# Nanobody variants against a Pseudomonas syringae DUF1652 protein

The target is a DUF1652 domain-containing protein from the Pseudomonas syringae group.

Target sequence: MYSKPDLQRVLETAFLPSRCECVIAGETFSVKLFNPESGDIELYVTGMPLSDLASSRSIAHLVLSLREQRDLMAKMELSMRRLA

Starting nanobody, numbered sequentially along the chain: QVQLVESGGGSVQAGGSLRLSCAASGKTPGILFTGWFRQAPGKEREGVAALYTSTGNPYYADSVKGRFTVSLDNAKNTVYLQMNSLKPEDTALYYCAAALGPGYDERGGGRIYYWGQGTQVTVSA

Predicted starting complex, target first:
């Protein structure tokens, strides 16, 4: 059984070198990812089920998925600007 | 705070149509564009379509041009993806995402990307 502080610590460590803020609320959690150079928020995802944190494997998958989400949005934005 | 909720997914035969909706809850000043992404089983997530909120200018991936149409209902803060002439290869989990720009007054600055949880589309041969 993982405590909430332990889960937060694991998540924050897993995202390094990107700084993140993780909040657990009831049966869900949220993550904010910050740009390491500027300090700006790059991604904010809410409402994720705590089952995504059930194992180190699922946490590793989550980290990759969130980084992918950030990268996909940035790529889409560049594609849209090219057409303008 | 913005939350995106997708709906309209389901099962359909090849050649059929579906319309996905992405509703933004709350008051959401500063959204620059909203987009649709999809992830088929065993594949990487890819961009499908997007539009700028202010102009309505759309973007489409080559694989969906002519078949999919993205549109915006400003009164409902809802973005739609009309999917026509569906093919089995369109089977995927479809996600809505939004980008908030410099007009969004959140301390910390910068651009914020929001993502929904996804809605399943299944196209049978």
């Amino acid at each position: 059984m993982y405590s909430k502080p332990d889960l937060q610590r694991v998540l924050e460590t897993a995202f390094l070198p990107s700084r993140c803020e993780c909040v657990i609320a009831g049966e869900t959690f949220s993550v904010k990812l910050f740009n390491p150079e500027s300090g700006d928020i790059e991604l904010y995802v809410t409402g994720m089920p705590l089952s995504d944190l059930a194992s180190s494997r699922s946490i590793a998958h989550l980290v990759l998925s969130l980084r992918e989400q950030r990268d996909l949005m940035a790529k889409m934005e560049l594609s849209m600007r090219r057409l303008a | 705070q913005v939350q995106l909720v997708e709906s309209g997914g389901g099962s359909v035969q090849a050649g059929g149509s579906l319309r996905l909706s992405c509703a933004a809850s709350g008051k959401t000043p500063g959204i620059l564009f909203t987009g649709w992404f999809r992830q088929a089983p065993g594949k990487e997530r890819e961009g499908v379509a997007a539009l700028y909120t202010s102009t309505g200018n759309p973007y489409y991936a080559d694989s969906v041009k002519g078949r999919f149409t993205v549109s915006l209902d400003n009164a409902k803060n809802t973005v739609y993806l009309q999917m026509n002439s569906l093919k089995p290869e369109d089977t995927a989990l479809y996600y809505c995402a939004a980008a908030l720009g410099p007009g969004y007054d959140e301390r910390g600055g910068g651009r914020i990307y929001y993502w929904g949880q996804g809605t399943q589309v299944t196209v049978s041969a």

Every structure here is predicted, and every binding outcome is inferred from those predictions rather than measured.

## 1. Y59→V

The binder's CDR2 mutation Y59→V is predicted to weaken binding. The tyrosine lies against target helix residues M76, S79, M80 and L83, whereas the valine variant cannot be placed reliably. A short, branched side chain probably cannot cover the same surface. The starting design remains the current lead.

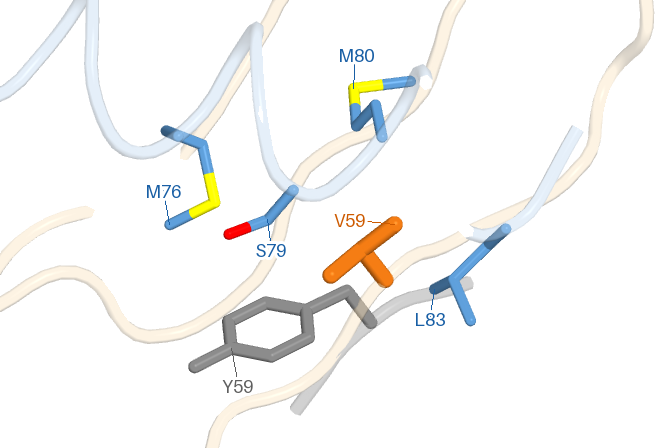
Binder mutation Y59→V, with the old side chain gray, the new one orange, and target M76, S79, M80 and L83 blue. These views use one predicted model apiece and draw its polar contacts as dashes; the text counts only contacts that most of the models share.

## 2. Y113→L

With Y113→L in CDR3, computed binding goes down. Binder Y113 pairs its backbone with target Y44, rests on M73 and hydrogen-bonds to E77. Leucine has no polar group for that last bond, a plausible cost, though no dependable model of the variant shows what happens.

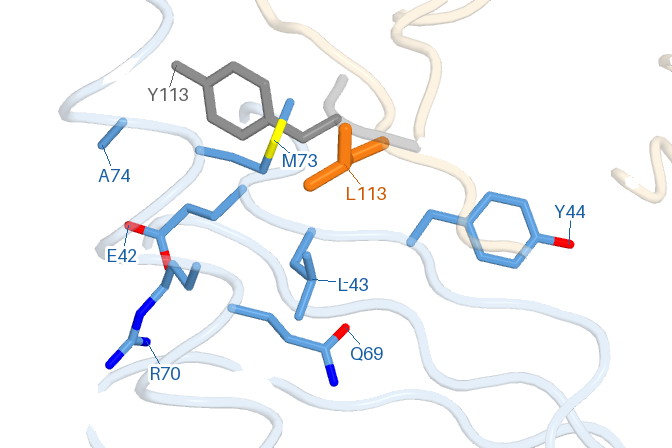
Y113→L among target residues including Y44, R70 and M73.

## 3. A98→S

A98→S in CDR3 is predicted to be advantageous and enters the current lead. Both alanine and serine only graze target M73, but elsewhere binder R107 gains contact with target I41. The benefit may therefore be indirect, with the added hydroxyl altering how the loop sits.

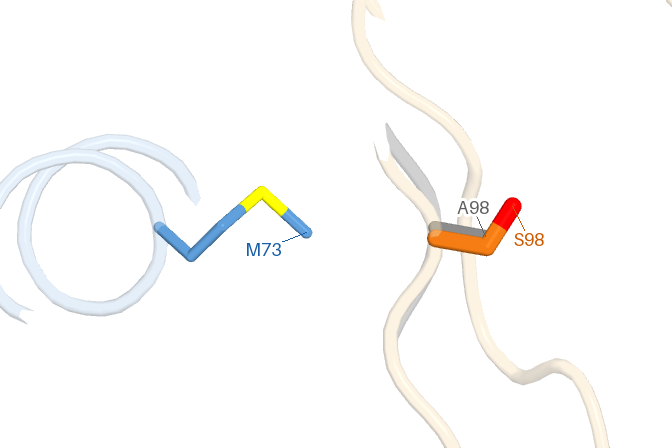
A98→S beside target M73.

## 4. G103→A

The CDR3 mutation G103→A is predicted to be tolerated, leaving binding about the same. Neither residue engages the target consistently. Binder R107 loses its contact with target I41 at no evident cost, which casts doubt on that contact as the reason for the previous gain. The current lead keeps G103.

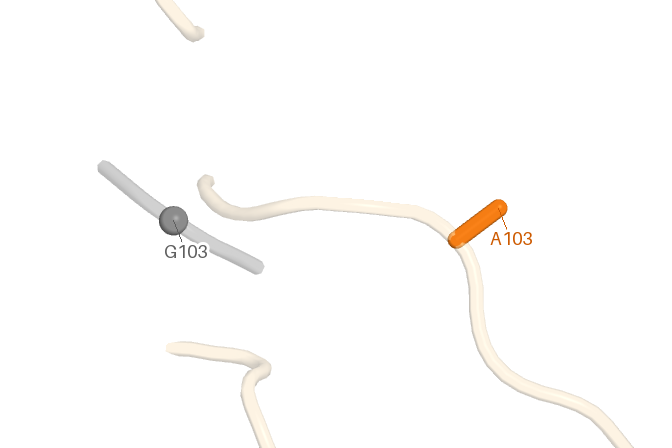
G103→A with the old binder laid onto the new pose, and no target residue near enough to draw.

## 5. D105→G and I112→G

The modelled interaction gets stronger when CDR3 takes both D105→G and I112→G, and both are carried forward. Position 105 has no consistent target contact before or after. Binder I112 lies against target I41 and Y44, while glycine only skims I41 and E42.

Its neighbours gain, however: binder Y113 and W115 form backbone hydrogen bonds with target E42 and Y44 respectively, and binder Y114 reaches target I41. Less bulk may let the loop settle along the target strand, although this variant alone cannot separate the two mutations.

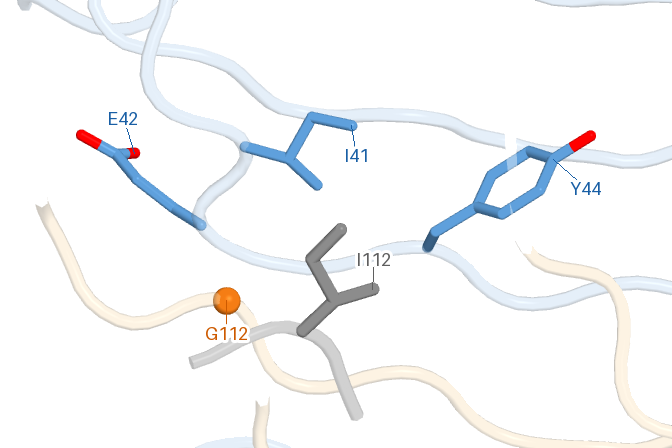
I112→G beside target I41, E42 and Y44.

## 6. Y59→Q

Y59→Q in CDR2 is expected to reduce affinity. Glutamine still meets target M80 and L83 but gives up M76 and S79. Hydrogen bonds rearrange elsewhere, and binder R45 loses a salt bridge with target E68. Together with the valine result, this suggests that a broad aromatic ring suits the methionine-rich helix in this pose, and Y59 stays.

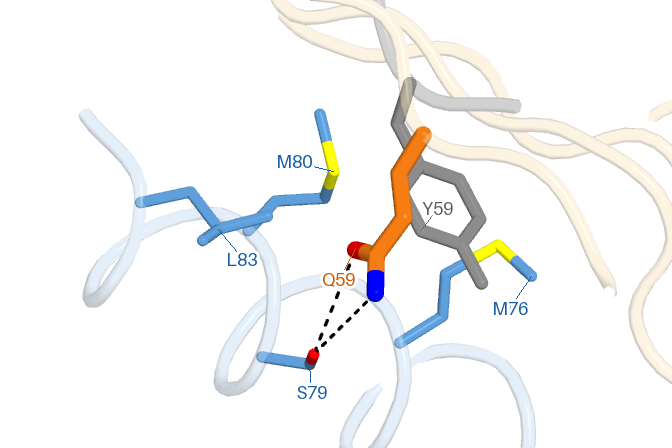
Y59→Q with target M76, S79, M80 and L83.

## 7. G112→I

Restoring isoleucine through G112→I is predicted to be damaging. The larger side chain makes fuller contact with target I41, but binder Y114 loses its own hold on that residue. Because G105 is unchanged, this variant isolates a preference for glycine at 112, probably because it leaves room for its neighbours. G112 is retained.

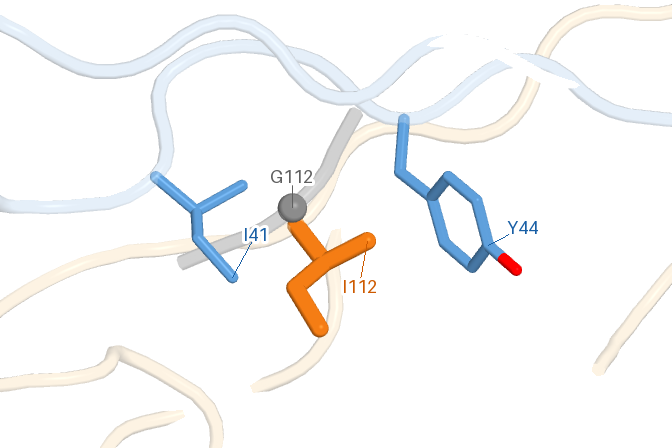
G112→I near target I41 and Y44, with the old binder laid onto the new pose.

## 8. L32→V and Y52→F

Computed binding goes down sharply with L32→V in CDR1 and Y52→F in CDR2. Binder position 32 has no consistent target contact in either form, while F52 keeps target M80 and adds A84. Binder E106 gains a salt bridge with target K32, but binder Y113 loses its backbone bond to target E42 and its contact with R70. These mixed changes do not explain so large a drop, and neither mutation can be singled out.

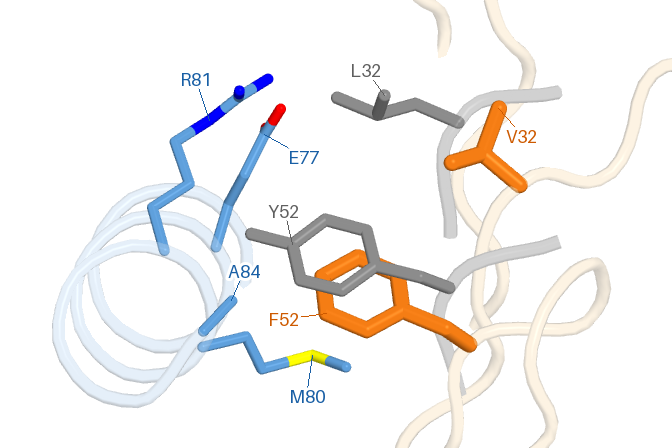
Y52→F and L32→V with target E77, M80, R81 and A84.

## 9. Y113→Q

Y113→Q makes the modelled interaction weaker. Glutamine preserves the backbone bond to target Y44 and the contact with M73, touches L43 and hydrogen-bonds to the backbone of E42. It lacks the tyrosine's bond to E77 and its contact with R70. As with leucine, the absence of a ring that can bond to E77 is a likely cost, so the current lead keeps tyrosine.

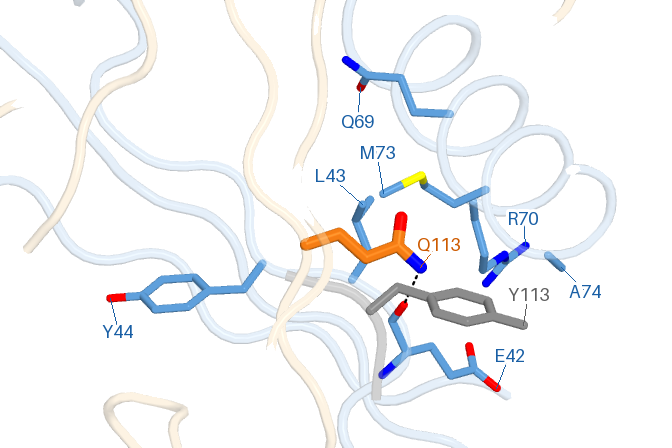
Y113→Q among target residues including E42, L43, Y44 and M73.

## 10. Y114→N

In CDR3, Y114→N is expected to reduce affinity greatly. The tyrosine covers I41 and Y44 on the target strand, and with asparagine no trustworthy complex emerges. A small polar amide is presumably a poor substitute for a ring against these aliphatic and aromatic side chains.

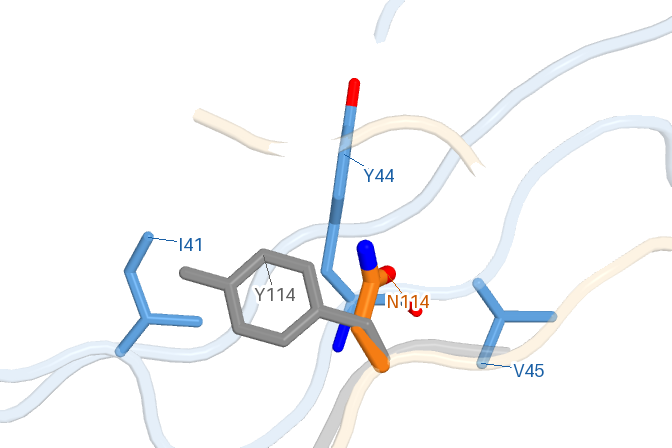
Y114→N laid onto the earlier design's pose, with target I41, Y44 and V45.

## 11. R111→E

The CDR3 charge reversal R111→E is predicted to be severely damaging. Arginine lies against target E77 and forms a salt bridge with it, whereas glutamate merely brushes I41. Binder Y113 and W115 also lose target R70 and V45 respectively. Besides removing the bridge, a negative charge probably fits badly in a site containing target D40, E42 and E77.

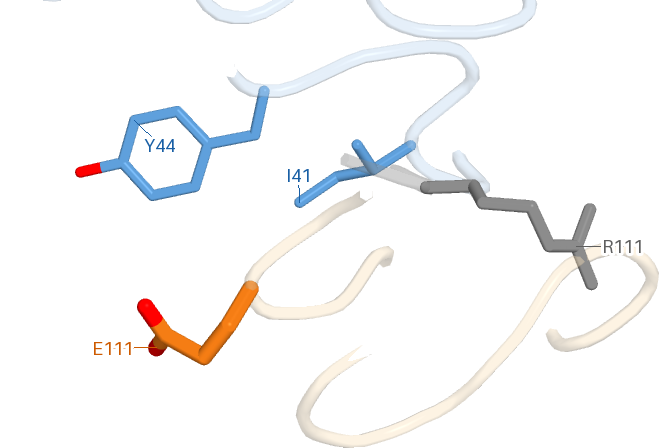
R111→E with target I41 and Y44, the old binder laid onto the new pose.

## 12. L51→W

L51→W in CDR2 is predicted to strengthen binding, and the variant becomes the current lead. Leucine only grazes target M80, and tryptophan has no consistent target contact at all. Binder Y52 gains target M76, and binder Y113 gains packing against target E42 and E77. Meanwhile binder A50 leaves target M76 and M80, and binder F37 leaves target M73. The bulky indole may act by repositioning the surrounding binding surface.

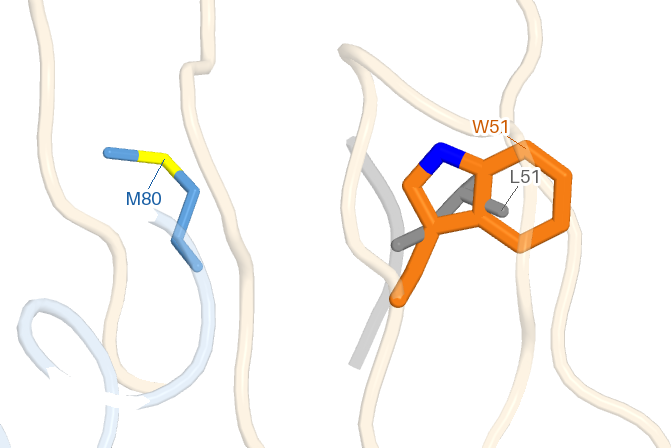
L51→W with target M80.

## 13. T55→Y and A99→Q

Combining T55→Y in CDR2 with A99→Q in CDR3 makes the modelled interaction much weaker. Binder T55 and A99 lightly touch target L83 and M73 respectively, and the variant has no reliable bound arrangement. Both replacements are larger, so crowding is possible, but the responsible position is unknown.

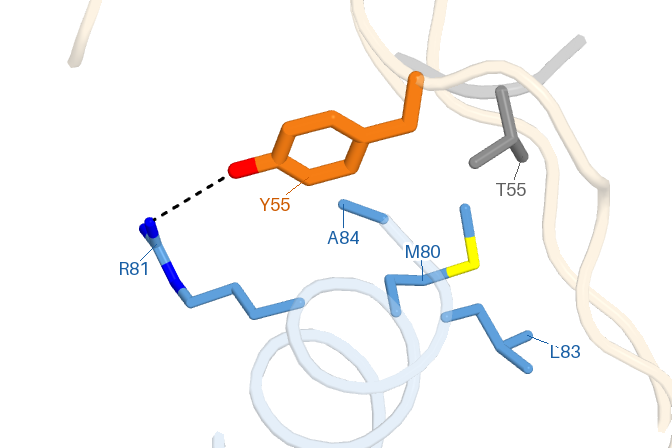
T55→Y with target M80, R81, L83 and A84.

## 14. Y113→H

Y113→H is expected to enhance affinity and is carried forward. Histidine keeps the hydrogen bond to target E77, the backbone bond to Y44 and the packing against E42 and M73. It gives up packing against L43, A74 and E77 but adds a backbone bond to I41. Binder E106 also gains target F34 and a salt bridge with K32, despite approaching the like-charged E21.

Of the replacements tried at 113, only histidine is seen to preserve the E77 bond. A compact polar ring may hold the helix while fitting more closely to the strand.

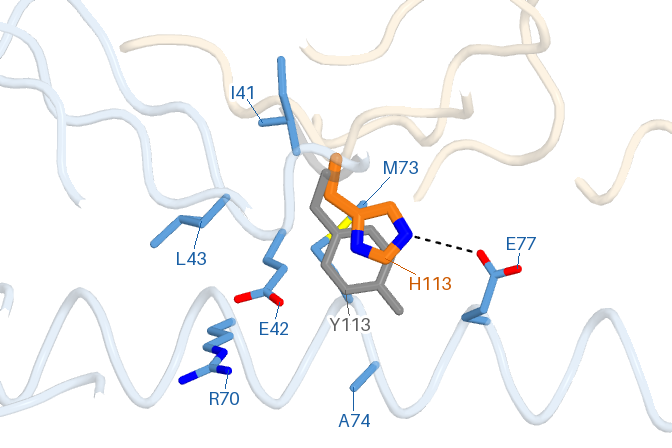
Y113→H among target residues including I41, E42, M73 and E77.

## 15. G35→R and G105→L

Together, G35→R in CDR1 and G105→L in CDR3 are predicted to weaken binding greatly. Binder G35 just reaches target M76, and binder G105 skims target G39 and I41. The variant cannot be positioned with confidence. Arginine may force bulk and charge against a nonpolar patch, and leucine may restrict the loop, but their effects cannot be separated.

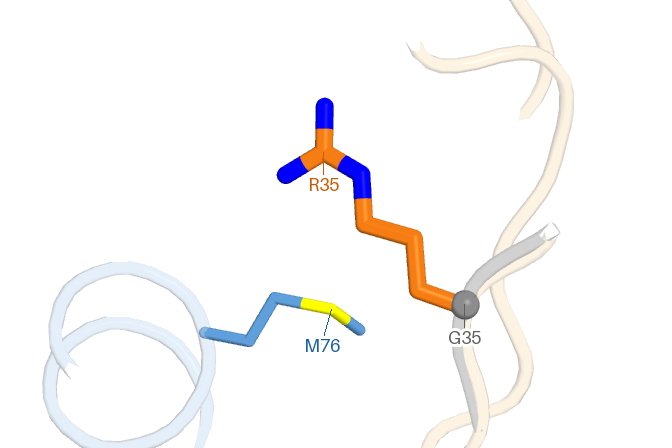
G35→R laid onto the earlier design's pose, beside target M76.

## 16. G110→R

With G110→R in CDR3, computed binding goes down steeply. Glycine makes only glancing contact with target D40, while arginine bonds to the backbone of S38 and rests on G39. Elsewhere, binder E106 loses target F34 and binder Y52 loses target S79, although binder R45 gains a salt bridge with target E68. The contacts alone do not account for the size of the drop; the loop may need glycine's backbone freedom.

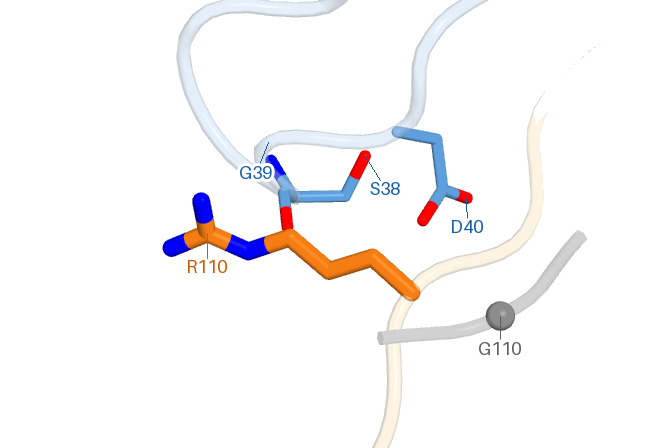
G110→R beside target S38, G39 and D40.

## 17. F33→H and Y52→F

The pairing of F33→H in CDR1 with Y52→F in CDR2 is predicted to be highly damaging. Binder F33 covers target M73, M76, E77 and M80, and binder Y52 covers target M76, S79, M80 and L83. No credible pose results for the variant. Histidine may be too polar for the methionines, but Y52→F appears in both this unfavorable pair and variant 8, so the lost hydroxyl could also matter.

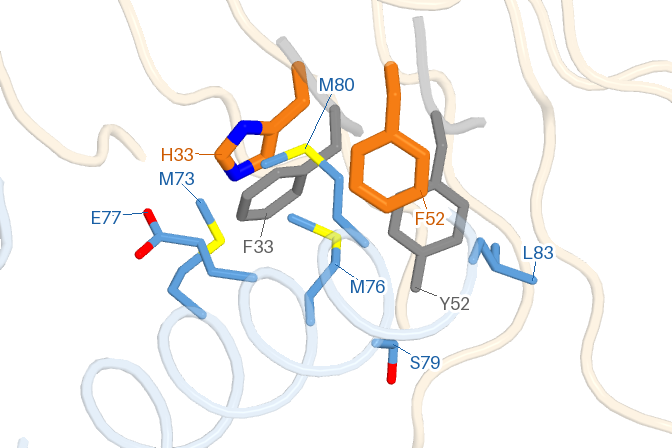
Y52→F and F33→H with target residues including M73, M76, M80 and L83.

## 18. Y52→L and Y114→F

Y52→L in CDR2 with Y114→F in CDR3 is expected to reduce affinity substantially. Leucine retains only M80 of the tyrosine's partners on the target helix, whereas F114 keeps target Y44 and adds I41. Binder H113 loses its bond to target E77, and binder T55 loses target L83. New helix contacts from binder R45 and A50 apparently do not compensate. Reduced coverage at 52 is a reasonable explanation, though neither mutation is tested alone.

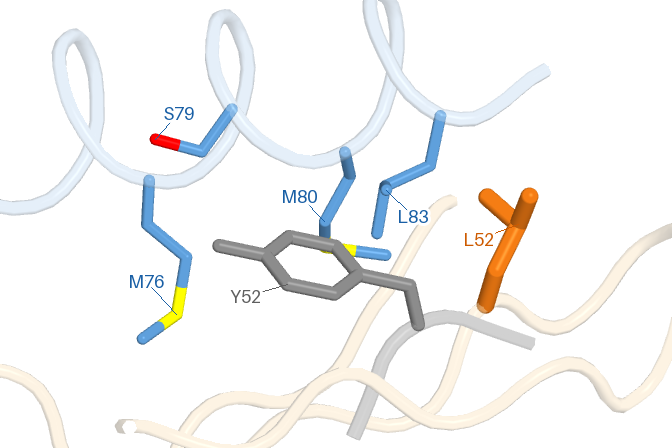
Y52→L with target M76, S79, M80 and L83.

## 19. Y104→L

The modelled interaction gets weaker with Y104→L in CDR3, and the current lead is unchanged. Either residue only brushes target I41. Farther away, binder Y52 trades target M76, S79 and L83 for R81, while binder R45 and A50 gain target L72 and M76 respectively. Y104 may support a loop shape that sets the nanobody's angle against the helix.

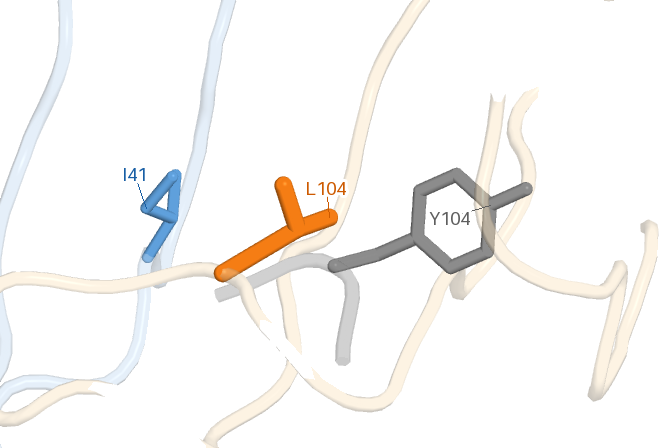
Y104→L beside target I41.

## The final design and what the predictions favor

The best design overall is variant 14, carrying L51→W, A98→S, D105→G, I112→G and Y113→H. Its predicted binding is far stronger than that of the starting design, and its interface is modelled with confidence.

Final sequence: QVQLVESGGGSVQAGGSLRLSCAASGKTPGILFTGWFRQAPGKEREGVAAWYTSTGNPYYADSVKGRFTVSLDNAKNTVYLQMNSLKPEDTALYYCASALGPGYGERGGGRGHYWGQGTQVTVSA

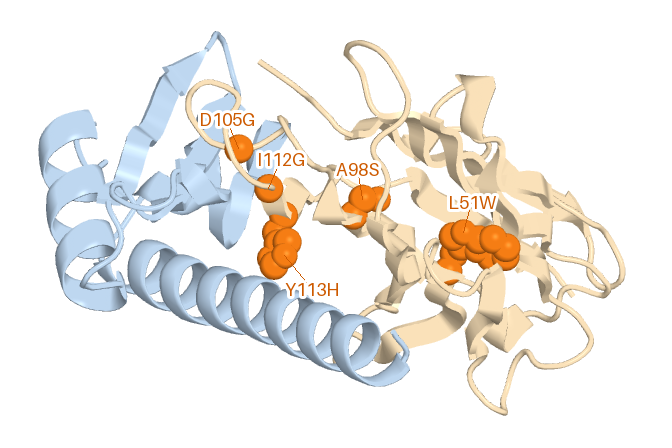
The whole final complex, with the target pale blue, the binder pale orange and side chains that differ from the start as orange spheres.

The predictions favor a binder that holds both the target's methionine-rich helix and the neighbouring strand. On the helix, they favor broad aromatic side chains: binder F33, F37, Y52 and W115 together cover target L72, M73, M76, M80 and L83. Tyrosine at binder position 59 is preferred to valine or glutamine in the earlier leads, although it is not among the final design's main contacts.

Along the strand, the models favor backbone pairing from binder R111, H113 and W115 to target I41 and Y44, with an aromatic ring at 114 against Y44. Target E77 is best served by a positive side chain at 111 and a hydrogen-bonding ring at 113, preferably histidine. Binder E106 adds a salt bridge to target K32, though its contribution is not tested directly.

Positions with little direct contact also count: the predictions favor glycine at binder 110 and 112, along with W51, S98 and Y104, probably for their effects on shape. They disfavor a negative charge at 111, leucine or glutamine at 113, asparagine at 114 and bulky residues at 110 or 112, even when these add contacts. Enlarging positions 35, 55, 99 or 105, or replacing F33 or Y52, also looks risky, though that evidence comes only from paired mutations.